# Tuning a nanobody against a type-4 uracil-DNA glycosylase

The target is a type-4 uracil-DNA glycosylase from Alphaproteobacteria: MKNPNYKNLLIEWLRDSGVSEVISETRNNYYLQQLQNKINQKNTETNKTQKILNLKQSNSINSTQLPKNRIKHDNLESIKSLEELLTAIKEFKGCDLRKTAKNLVFADGNAKSKVMLIGEAPGADEDRLGKPFVGQSGKLLDKMLSFISLNRSKIYITNIVPWRPPGNRQPKPDEISMYLPFVKKHIEIIAPKIIVLLGSVATKSILNVSEGITKLRGRWHDYKMKDRDRPINIIPTFHPAYLLRSPGQKEKVWEDLRKIEKKYKSIVETE

The starting nanobody, numbered sequentially along its chain: QVQLVESGGGLVQPGRSLRLSCAASGYDSTGLIYAWYRQAPGKQRELVASIFSDGATDYADSVKGRFTISRDNGKNTVYLQMNSLKPEDTAVYYCNVGSFGYWGQGTQVTVSS

Folding the sequences together gives this model.
């Protein structure tokens, strides 16, 4: 049950996750020694574990940057299955994103999983293939999950919006507002124990906050479901696409992955 | 809700062929994404082949040129034709509706002399 040597796992994470340092044509120990030196320096640092609750999922009157959605979502309360939800999204005419996208990108993974990941929006590869997180950032995500013994058969993954925005732009606040009710129903149907929010858009939307991802990542929050006593545990982390642009943030994401693994194992062992 | 039933597994000699079937019921499969995964003893479940909503296909490097995924939308059935089987292909094969994250129970394929 216990993980082996975390230092060795961190070295593999930095090496195998697409760290941009060029490895010489001869496989050599100096690269591993340099990674080990960084790890030793980081291991003497302690991170604050102070939790700051700033989120009320049960209240909708807090000031947010998302506009109120004025488009009625017919019969959303009556939707009980993923099939019904997909049909409702396909039939929803309130947003122009569908007009420029090639495919609806609904979900991937395992509908019975205890861990649900929510990203931002489909990119070009996802739009072409109709599947979330299949491009370069998606492949990095798969590697991230593998270091904590998770994969697509053990997680469920979707995005805040199911249609690719033109030119891969970030979805607009009104577009997010239009699709957020569907995302909340999606969470309700999957009923996960853990939600991992990938990046700022997912984090601000689901937690209904204006604070940035750098402040919120790595901290556990509660997501209360209607008619349920036990809240879902939510943790934001950086979007994999951000890691491709900012490899120096991989150590922070590693700490977030360890927190996710610890929580997941705790849930599996008691349930 | 969608129900998935895999069939067509069995014991075969190396070099032979098998055809796996995945029957889906309870939903029209048009526009859905299907995949075959496999899990060998002691290993993680791995993606073998995918068929996307537009009919495009993708394969793991280990099976390219030997396996073919296809679908019959009229029967709500997805197939995996497995040719030139090797002992390394021994695994439980799972059908997956990627669009929803639904999984079948799996069918055993054993390649052994």
């Amino acid at each position: 049950m216990k993980n082996p040597n975390y230092k060795n796992l961190l070295i593999e994470w930095l090496r195998d996750s697409g760290v941009s340092e060029v490895i010489s044509e001869t496989r050599n120990n100096y690269y591993l020694q340099q990674l080990q030196n960084k790890i030793n320096q980081k291991n003497t640092e302690t991170n604050k574990t102070q939790k700051i609750l700033n989120l009320k999922q049960s209240n909708s009157i807090n000031s947010t940057q998302l506009p109120k959605n004025r488009i009625k979502h017919d019969n959303l309360e009556s939707i009980k299955s993923l099939e019904e939800l997909l049909t409702a999204i396909k039939e929803f005419k309130g947003c122009d994103l569908r007009k420029t996208a090639k495919n609806l990108v609904f979900a991937d993974g395992n509908a019975k999983s205890k861990v649900m990941l929510i990203g931002e929006a489909p990119g070009a590869d996802e739009d072409r293939l109709g599947k979330p997180f299949v491009g370069q950032s998606g492949k990095l995500l798969d590697k991230m999950l593998s270091f904590i013994s998770l994969n697509r058969s053990k997680i469920y993954i979707t995005n805040i919006v199911p249609w690719r925005p033109p030119g891969n732009r970030q979805p607009k606040p009104d577009e997010i507002s239009m699709y957020l009710p569907f995302v909340k129903k999606h969470i309700e149907i999957i009923a996960p124990k853990i939600i991992v929010l990938l990046g700022s858009v997912a984090t601000k939307s689901i937690l209904n906050v204006s604070e940035g991802i750098t402040k919120l990542r790595g901290r556990w929050h509660d997501y209360k479901m209607k008619d349920r006593d036990r809240p879902i545990n939510i943790i934001p982390t950086f979007h994999p696409a951000y890691l491709l642009r900012s490899p120096g943030q991989k150590e922070k994401v590693w700490e977030d992955l360890r927190k996710i693994e610890k929580k997941y194992k705790s849930i599996v062992e008691t349930e | 809700q969608v129900q998935l039933v895999e069939s067509g597994g069995g014991l075969v000699q190396p070099g032979r062929s098998l055809r796996l079937s995945c029957a889906a019921s309870g939903y029209d499969s048009t526009g859905l994404i299907y995949a075959w995964y496999r899990q060998a003893p002691g290993k993680q479940r791995e993606l073998v082949a995918s068929i996307f909503s537009d009919g495009a296909t993708d394969y793991a490097d280990s099976v390219k040129g030997r396996f073919t995924i296809s679908r019959d939308n009229g029967k709500n059935t997805v197939y995996l034709q497995m040719n030139s089987l090797k002992p390394e292909d021994t695994a439980v094969y799972y059908c997956n509706v990627g669009s929803f994250g639904y999984w079948g129970q799996g069918t055993q394929v054993t390649v052994s002399s």

Every structure and change in binding described here is a computed prediction, not a measurement.

## Mutant 1: F52E+G98D+Y102S

If we introduce F52E+G98D+Y102S, we see much looser predicted binding, with no reliable pose. The binder's F52, in CDR2, rests against target L129 and K131. In CDR3, G98 grazes the target's A107 and D108, while Y102 packs against its L82, E83 and A111 and hydrogen-bonds to E83. Losing both rings and putting an acid near target D108 could each hurt.

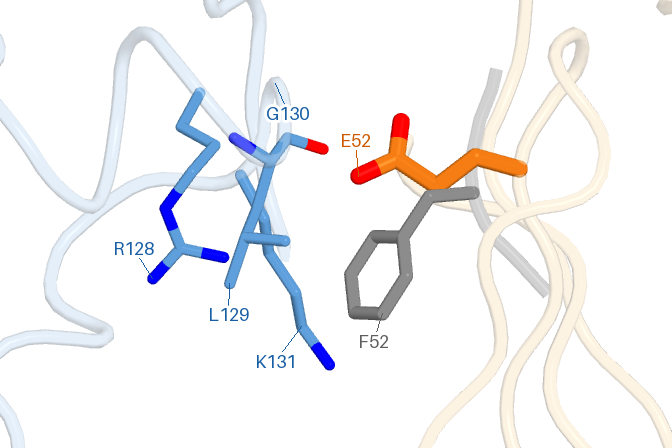
F52E on the earlier design's pose near target R128, L129, G130 and K131, with the old side chain gray, the new one orange and target residues blue. Dashes in these pictures mark polar contacts in a single prediction; the discussion ignores those that don't recur across predictions.

## Mutant 2: N96H

Were the starting binder to take on N96H, the predicted result would be a loss of binding. Its N96, in CDR3, lightly touches target G109, whereas histidine meets target N208 in a different pose. The larger ring may not suit the original arrangement.

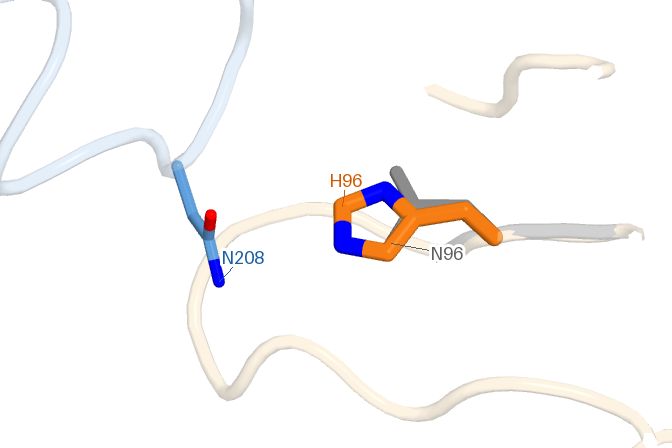
N96H near target N208, with the old binder laid onto the new pose.

## Mutant 3: I33T+S53V+D54N

With I33T+S53V+D54N in place, the modelled binder engages the target far worse than the starting design does. Originally, I33 in CDR1 packs against target G130 and K131, while in CDR2, S53 hydrogen-bonds to target N103 and D54 brushes target R128. The mutant has no dependable pose, so contacts cannot identify the cause.

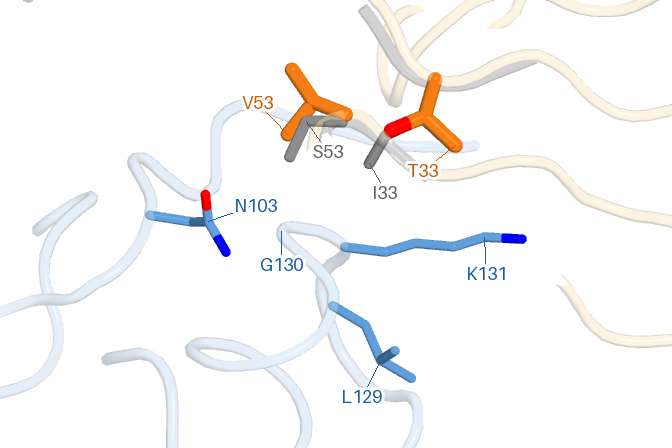
I33T and S53V on the earlier pose, near target N103, L129, G130 and K131.

## Mutant 4: I33T+D54N+S99A

Should the binder carry I33T+D54N+S99A, its predicted affinity will rise sharply. The smaller T33 only skims target L129, G130 and K131, while N54 turns a glancing contact into a hydrogen bond with the target's R128 backbone. In CDR3, A99 keeps serine's light touch on target F106 and A107 and also reaches Y156, a largely nonpolar setting that may suit alanine.

Elsewhere, the binder's N96 gains a hydrogen bond to the target's G109 backbone. No single substitution can claim the gain here, and all three carry forward as the best design so far.

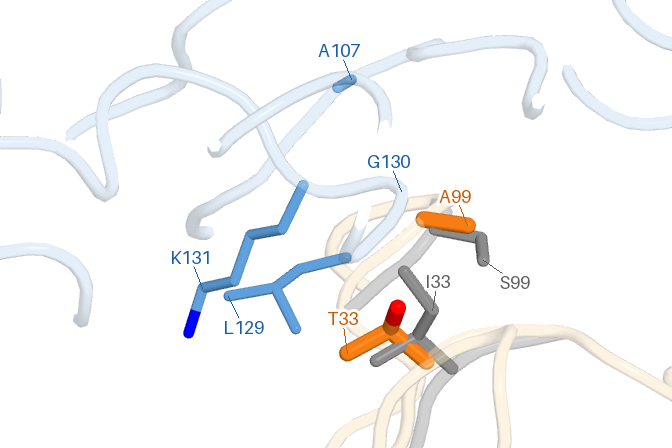
I33T and S99A near target A107, L129, G130 and K131.

## Mutant 5: T33R

If we introduce T33R, predicted binding becomes much looser, and no convincing pose emerges. The binder's T33 sits lightly against target L129, G130 and K131. Arginine is probably too long for this spot, and its positive charge may be unwelcome beside the lysine.

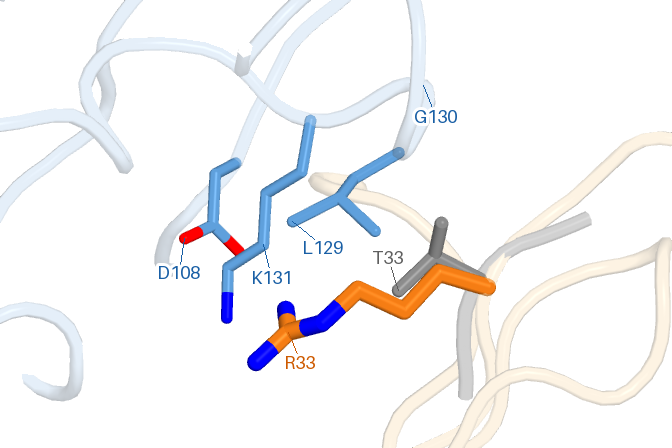
T33R on the earlier pose, near target D108, L129, G130 and K131.

## Mutant 6: T30I+N54K+G101S

Were the binder to take on T30I+N54K+G101S, we would expect a large loss of binding. Its T30, in CDR1, has no lasting target contact, but N54 bonds to the target's R128 backbone, and G101 in CDR3 forms a backbone-to-backbone hydrogen bond with target A111. No reliable pose remains. Lysine near an arginine and a side chain replacing glycine are both plausible causes.

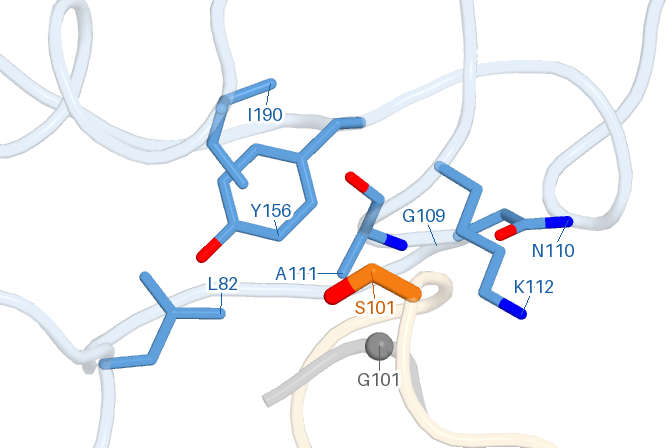
G101S on the earlier pose, near target L82, G109, N110, A111, K112, Y156 and I190.

## Mutant 7: G101R

With G101R in place, predicted engagement is far worse than for the best design so far, with no trustworthy pose. This isolates the binder's G101. Its backbone bond to target A111 requires a close approach, which probably depends on glycine's flexibility or lack of a side chain.

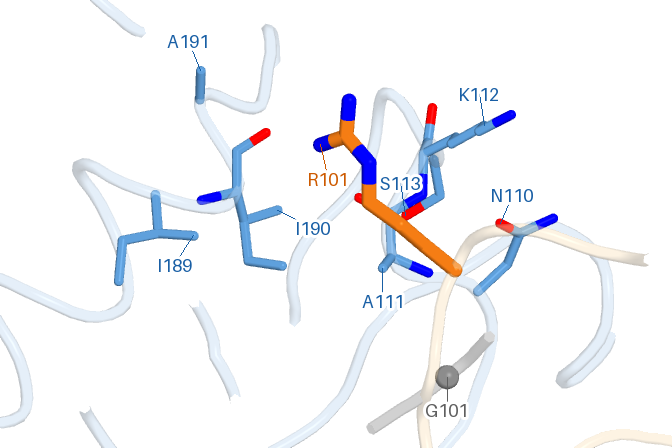
G101R on the earlier pose, near target N110, A111, K112, S113, I189, I190 and A191.

## Mutant 8: G98D

Should the binder carry G98D alone, its computed affinity will fall steeply. Glycine just touches the target loop at A107, D108 and G109, whereas the aspartate version finds no reliable pose. Crowding, repulsion from target D108 or both could be responsible, and this substitution may be enough to explain mutant 1.

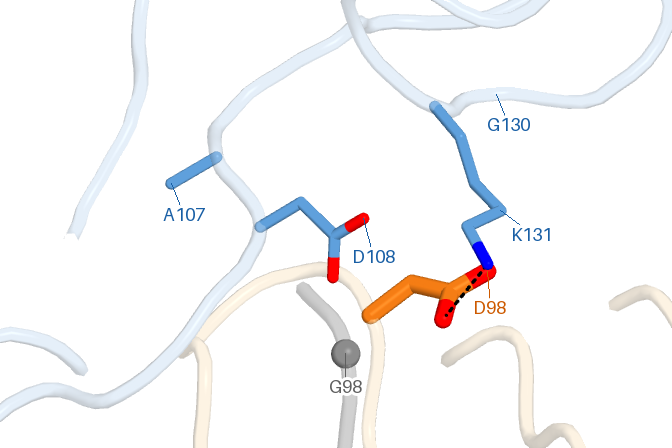
G98D near target A107, D108, G130 and K131.

## Mutant 9: G98T

If we introduce G98T, we see much looser predicted binding. Threonine leans on target K131 instead of grazing A107 through G109, and the binder's N96 loses its bond to the target's G109 backbone. Since a neutral residue also fares badly, size or backbone shape probably matters here beyond charge.

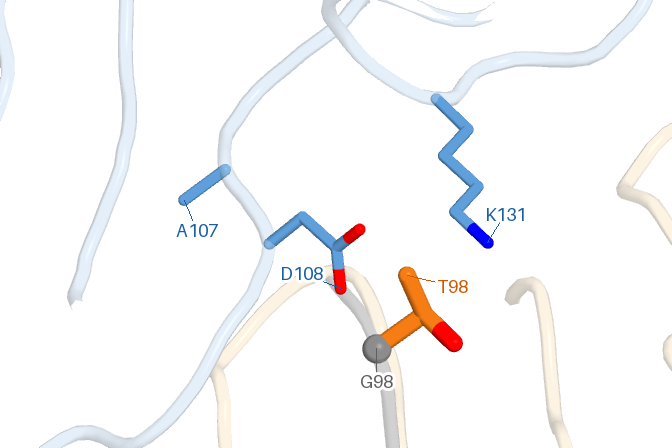
G98T near target A107, D108 and K131.

## Mutant 10: S50M+G98D+Y102M

Were the binder to take on S50M+G98D+Y102M, the modelled result would be a severe loss of binding, without a dependable pose. Methionine adds bulk at CDR2's S50, which brushes target K131, and cannot reproduce Y102's ring or its hydroxyl's bonding with target E83. But G98D is damaging alone, so neither methionine can be judged.

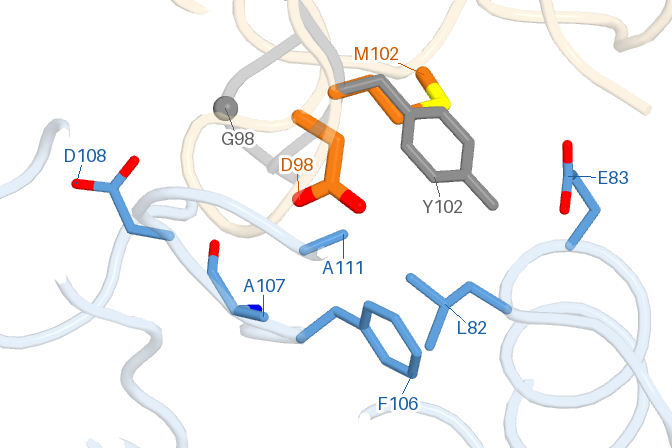
Y102M and G98D on the earlier pose, near target L82, E83, F106, A107, D108 and A111.

## Mutant 11: Y27F+F52W+S53P

With Y27F+F52W+S53P in place, predicted engagement is far worse, and no pose is convincing. In the best design so far, CDR1's Y27 packs against target E83 and hydrogen-bonds to T87, while S53 now bonds backbone to backbone with target L129. Phenylalanine lacks the hydroxyl, proline lacks a backbone NH, and tryptophan may crowd F52's place against target L129 and K131. Any could contribute.

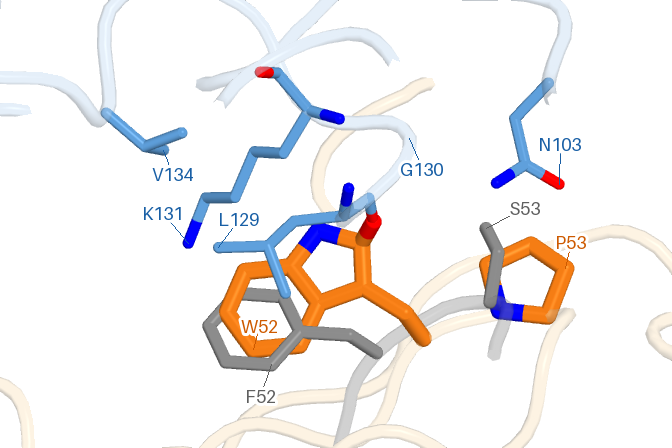
F52W and S53P near target N103, L129, G130, K131 and V134.

## Mutant 12: Y27L+T33E+A99I

Should the binder carry Y27L+T33E+A99I, its expected affinity will drop sharply, leaving no reliable pose. Leucine removes the binder's ring and hydroxyl beside target E83 and T87. Glutamate adds length and charge near target K131, and isoleucine adds bulk near target F106, A107 and Y156. Those lightly touching positions may have little spare room, though the effects cannot be separated.

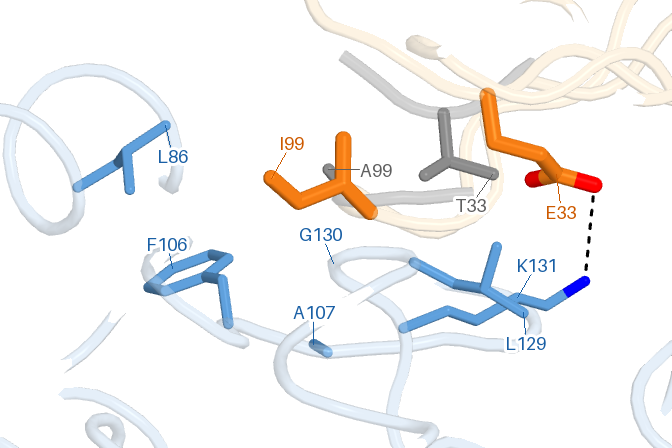
A99I and T33E near target L86, F106, A107, L129, G130 and K131.

## Mutant 13: N54H

If we introduce N54H, predicted binding loosens. Histidine hydrogen-bonds to target N103 instead of the R128 backbone. Meanwhile, the binder's F52 loses its packing against target K131, and N96 loses its bond to target G109. The new bond seems to come at the cost of the wider fit.

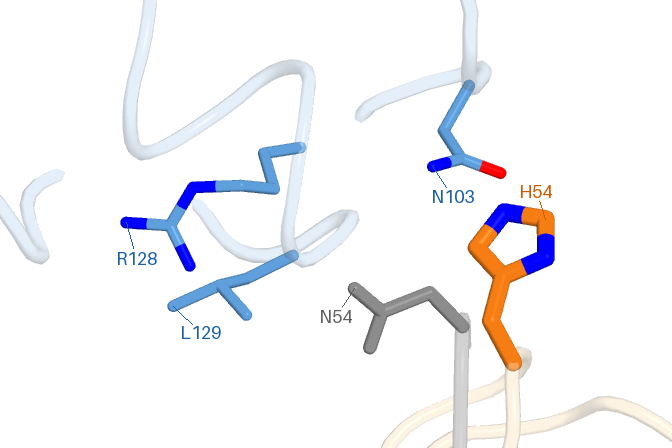
N54H near target N103, R128 and L129.

## Mutant 14: S53Y

Were the binder to take on S53Y, the predicted result would be a large loss of binding. Tyrosine rests against target N103 but gives up the backbone bond to target L129, and the binder's Y27 loses its bond to target T87. The big ring may hold CDR2 away from the surface.

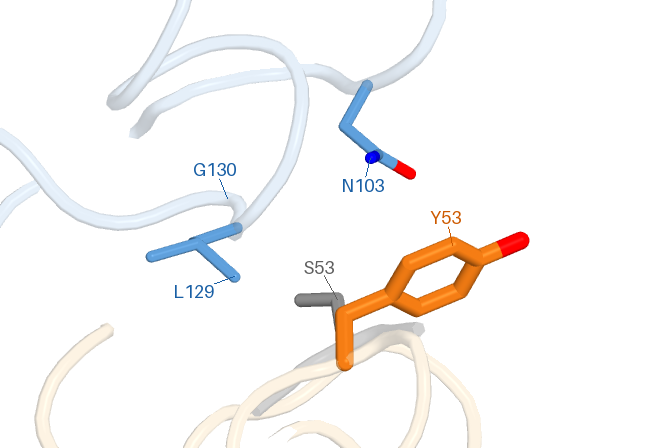
S53Y near target N103, L129 and G130.

## Mutant 15: S53V

With S53V in place, the modelled binder engages the target better, and becomes the best design so far. Valine keeps the backbone bond to target L129 and adds packing against target N103, L129 and G130. It appears to fill space that serine leaves empty, without tyrosine's bulk.

This design differs from mutant 3, which fared badly, only by S99A. Alanine at binder position 99 therefore matters greatly, at least alongside T33, V53 and N54.

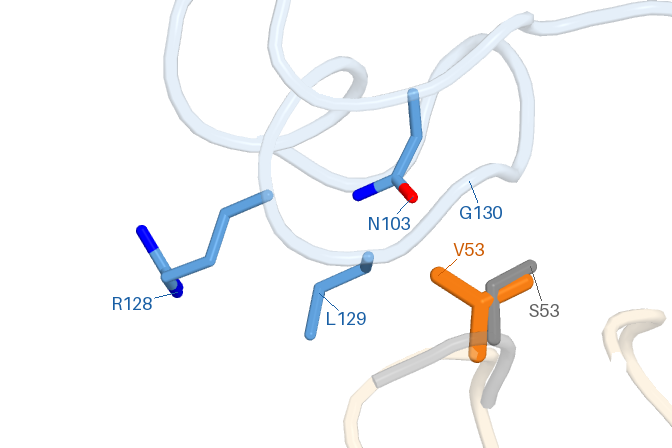
S53V near target N103, R128, L129 and G130.

## Mutant 16: F100T

Should the binder carry F100T, its predicted affinity will plunge, with no credible pose. In CDR3, F100 nestles against L82, E83 and L86 of a target helix and F106 of a target loop. Threonine is probably too small and polar to cover this mostly hydrophobic patch.

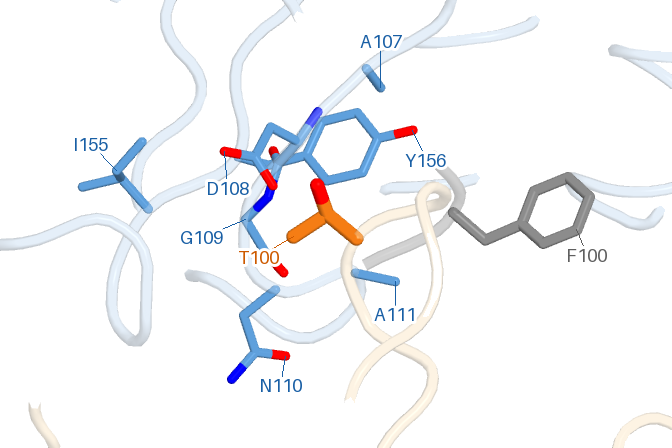
F100T on the earlier pose, near target A107, D108, G109, N110, A111, I155 and Y156.

## Mutant 17: F52L+G98N+Y102P

If we introduce F52L+G98N+Y102P, we see far looser predicted binding and no reliable pose. The binder loses its rings against target L129 and K131 and against target L82, E83 and A111, and proline constrains CDR3. Asparagine also replaces the sensitive glycine beside target A107 through G109, so the blame cannot be assigned.

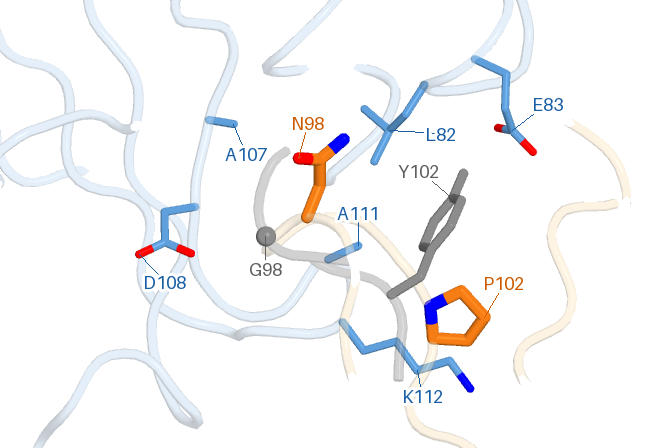
G98N and Y102P on the earlier pose, near target L82, E83, A107, D108, A111 and K112.

## The resulting design

The best design overall is mutant 15, carrying I33T+S53V+D54N+S99A. It has a confidently modelled interface and is predicted to bind far better than the starting nanobody.

Its sequence: QVQLVESGGGLVQPGRSLRLSCAASGYDSTGLTYAWYRQAPGKQRELVASIFVNGATDYADSVKGRFTISRDNGKNTVYLQMNSLKPEDTAVYYCNVGAFGYWGQGTQVTVSS

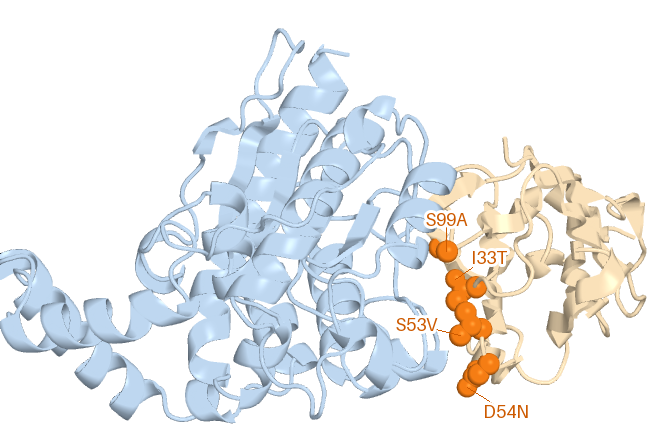
The final complex, with the target pale blue, the binder pale orange and side chains that differ from the start as orange spheres.

## What this target wants

The predictions favor a CDR3 that mixes aromatic and very small residues. The binder's F100 covers the hydrophobic patch around target L82, L86 and F106, while Y102 packs nearby and bonds to target E83. Glycines at 98 and 101, alanine at 99 and asparagine at 96 appear to let CDR3 lie close to the target's A107 to A111 loop and bond to its backbone.

In CDR2, they favor a compact hydrophobic residue, valine, at 53, and asparagine over histidine at 54. The binder's F52 packs against target L129 and K131, and Y27 against target E83, though these two and Y102 are only ever changed in combination. Framework residues V2, Q44, R45 and W103 also contribute hydrogen bonds and remain untested.

The predictions argue against replacing either CDR3 glycine, shrinking F100 to a polar residue, or putting arginine at 33, tyrosine at 53 or histidine at 96. Modest changes that preserve hydrogen bonds to the target's backbone look the most promising.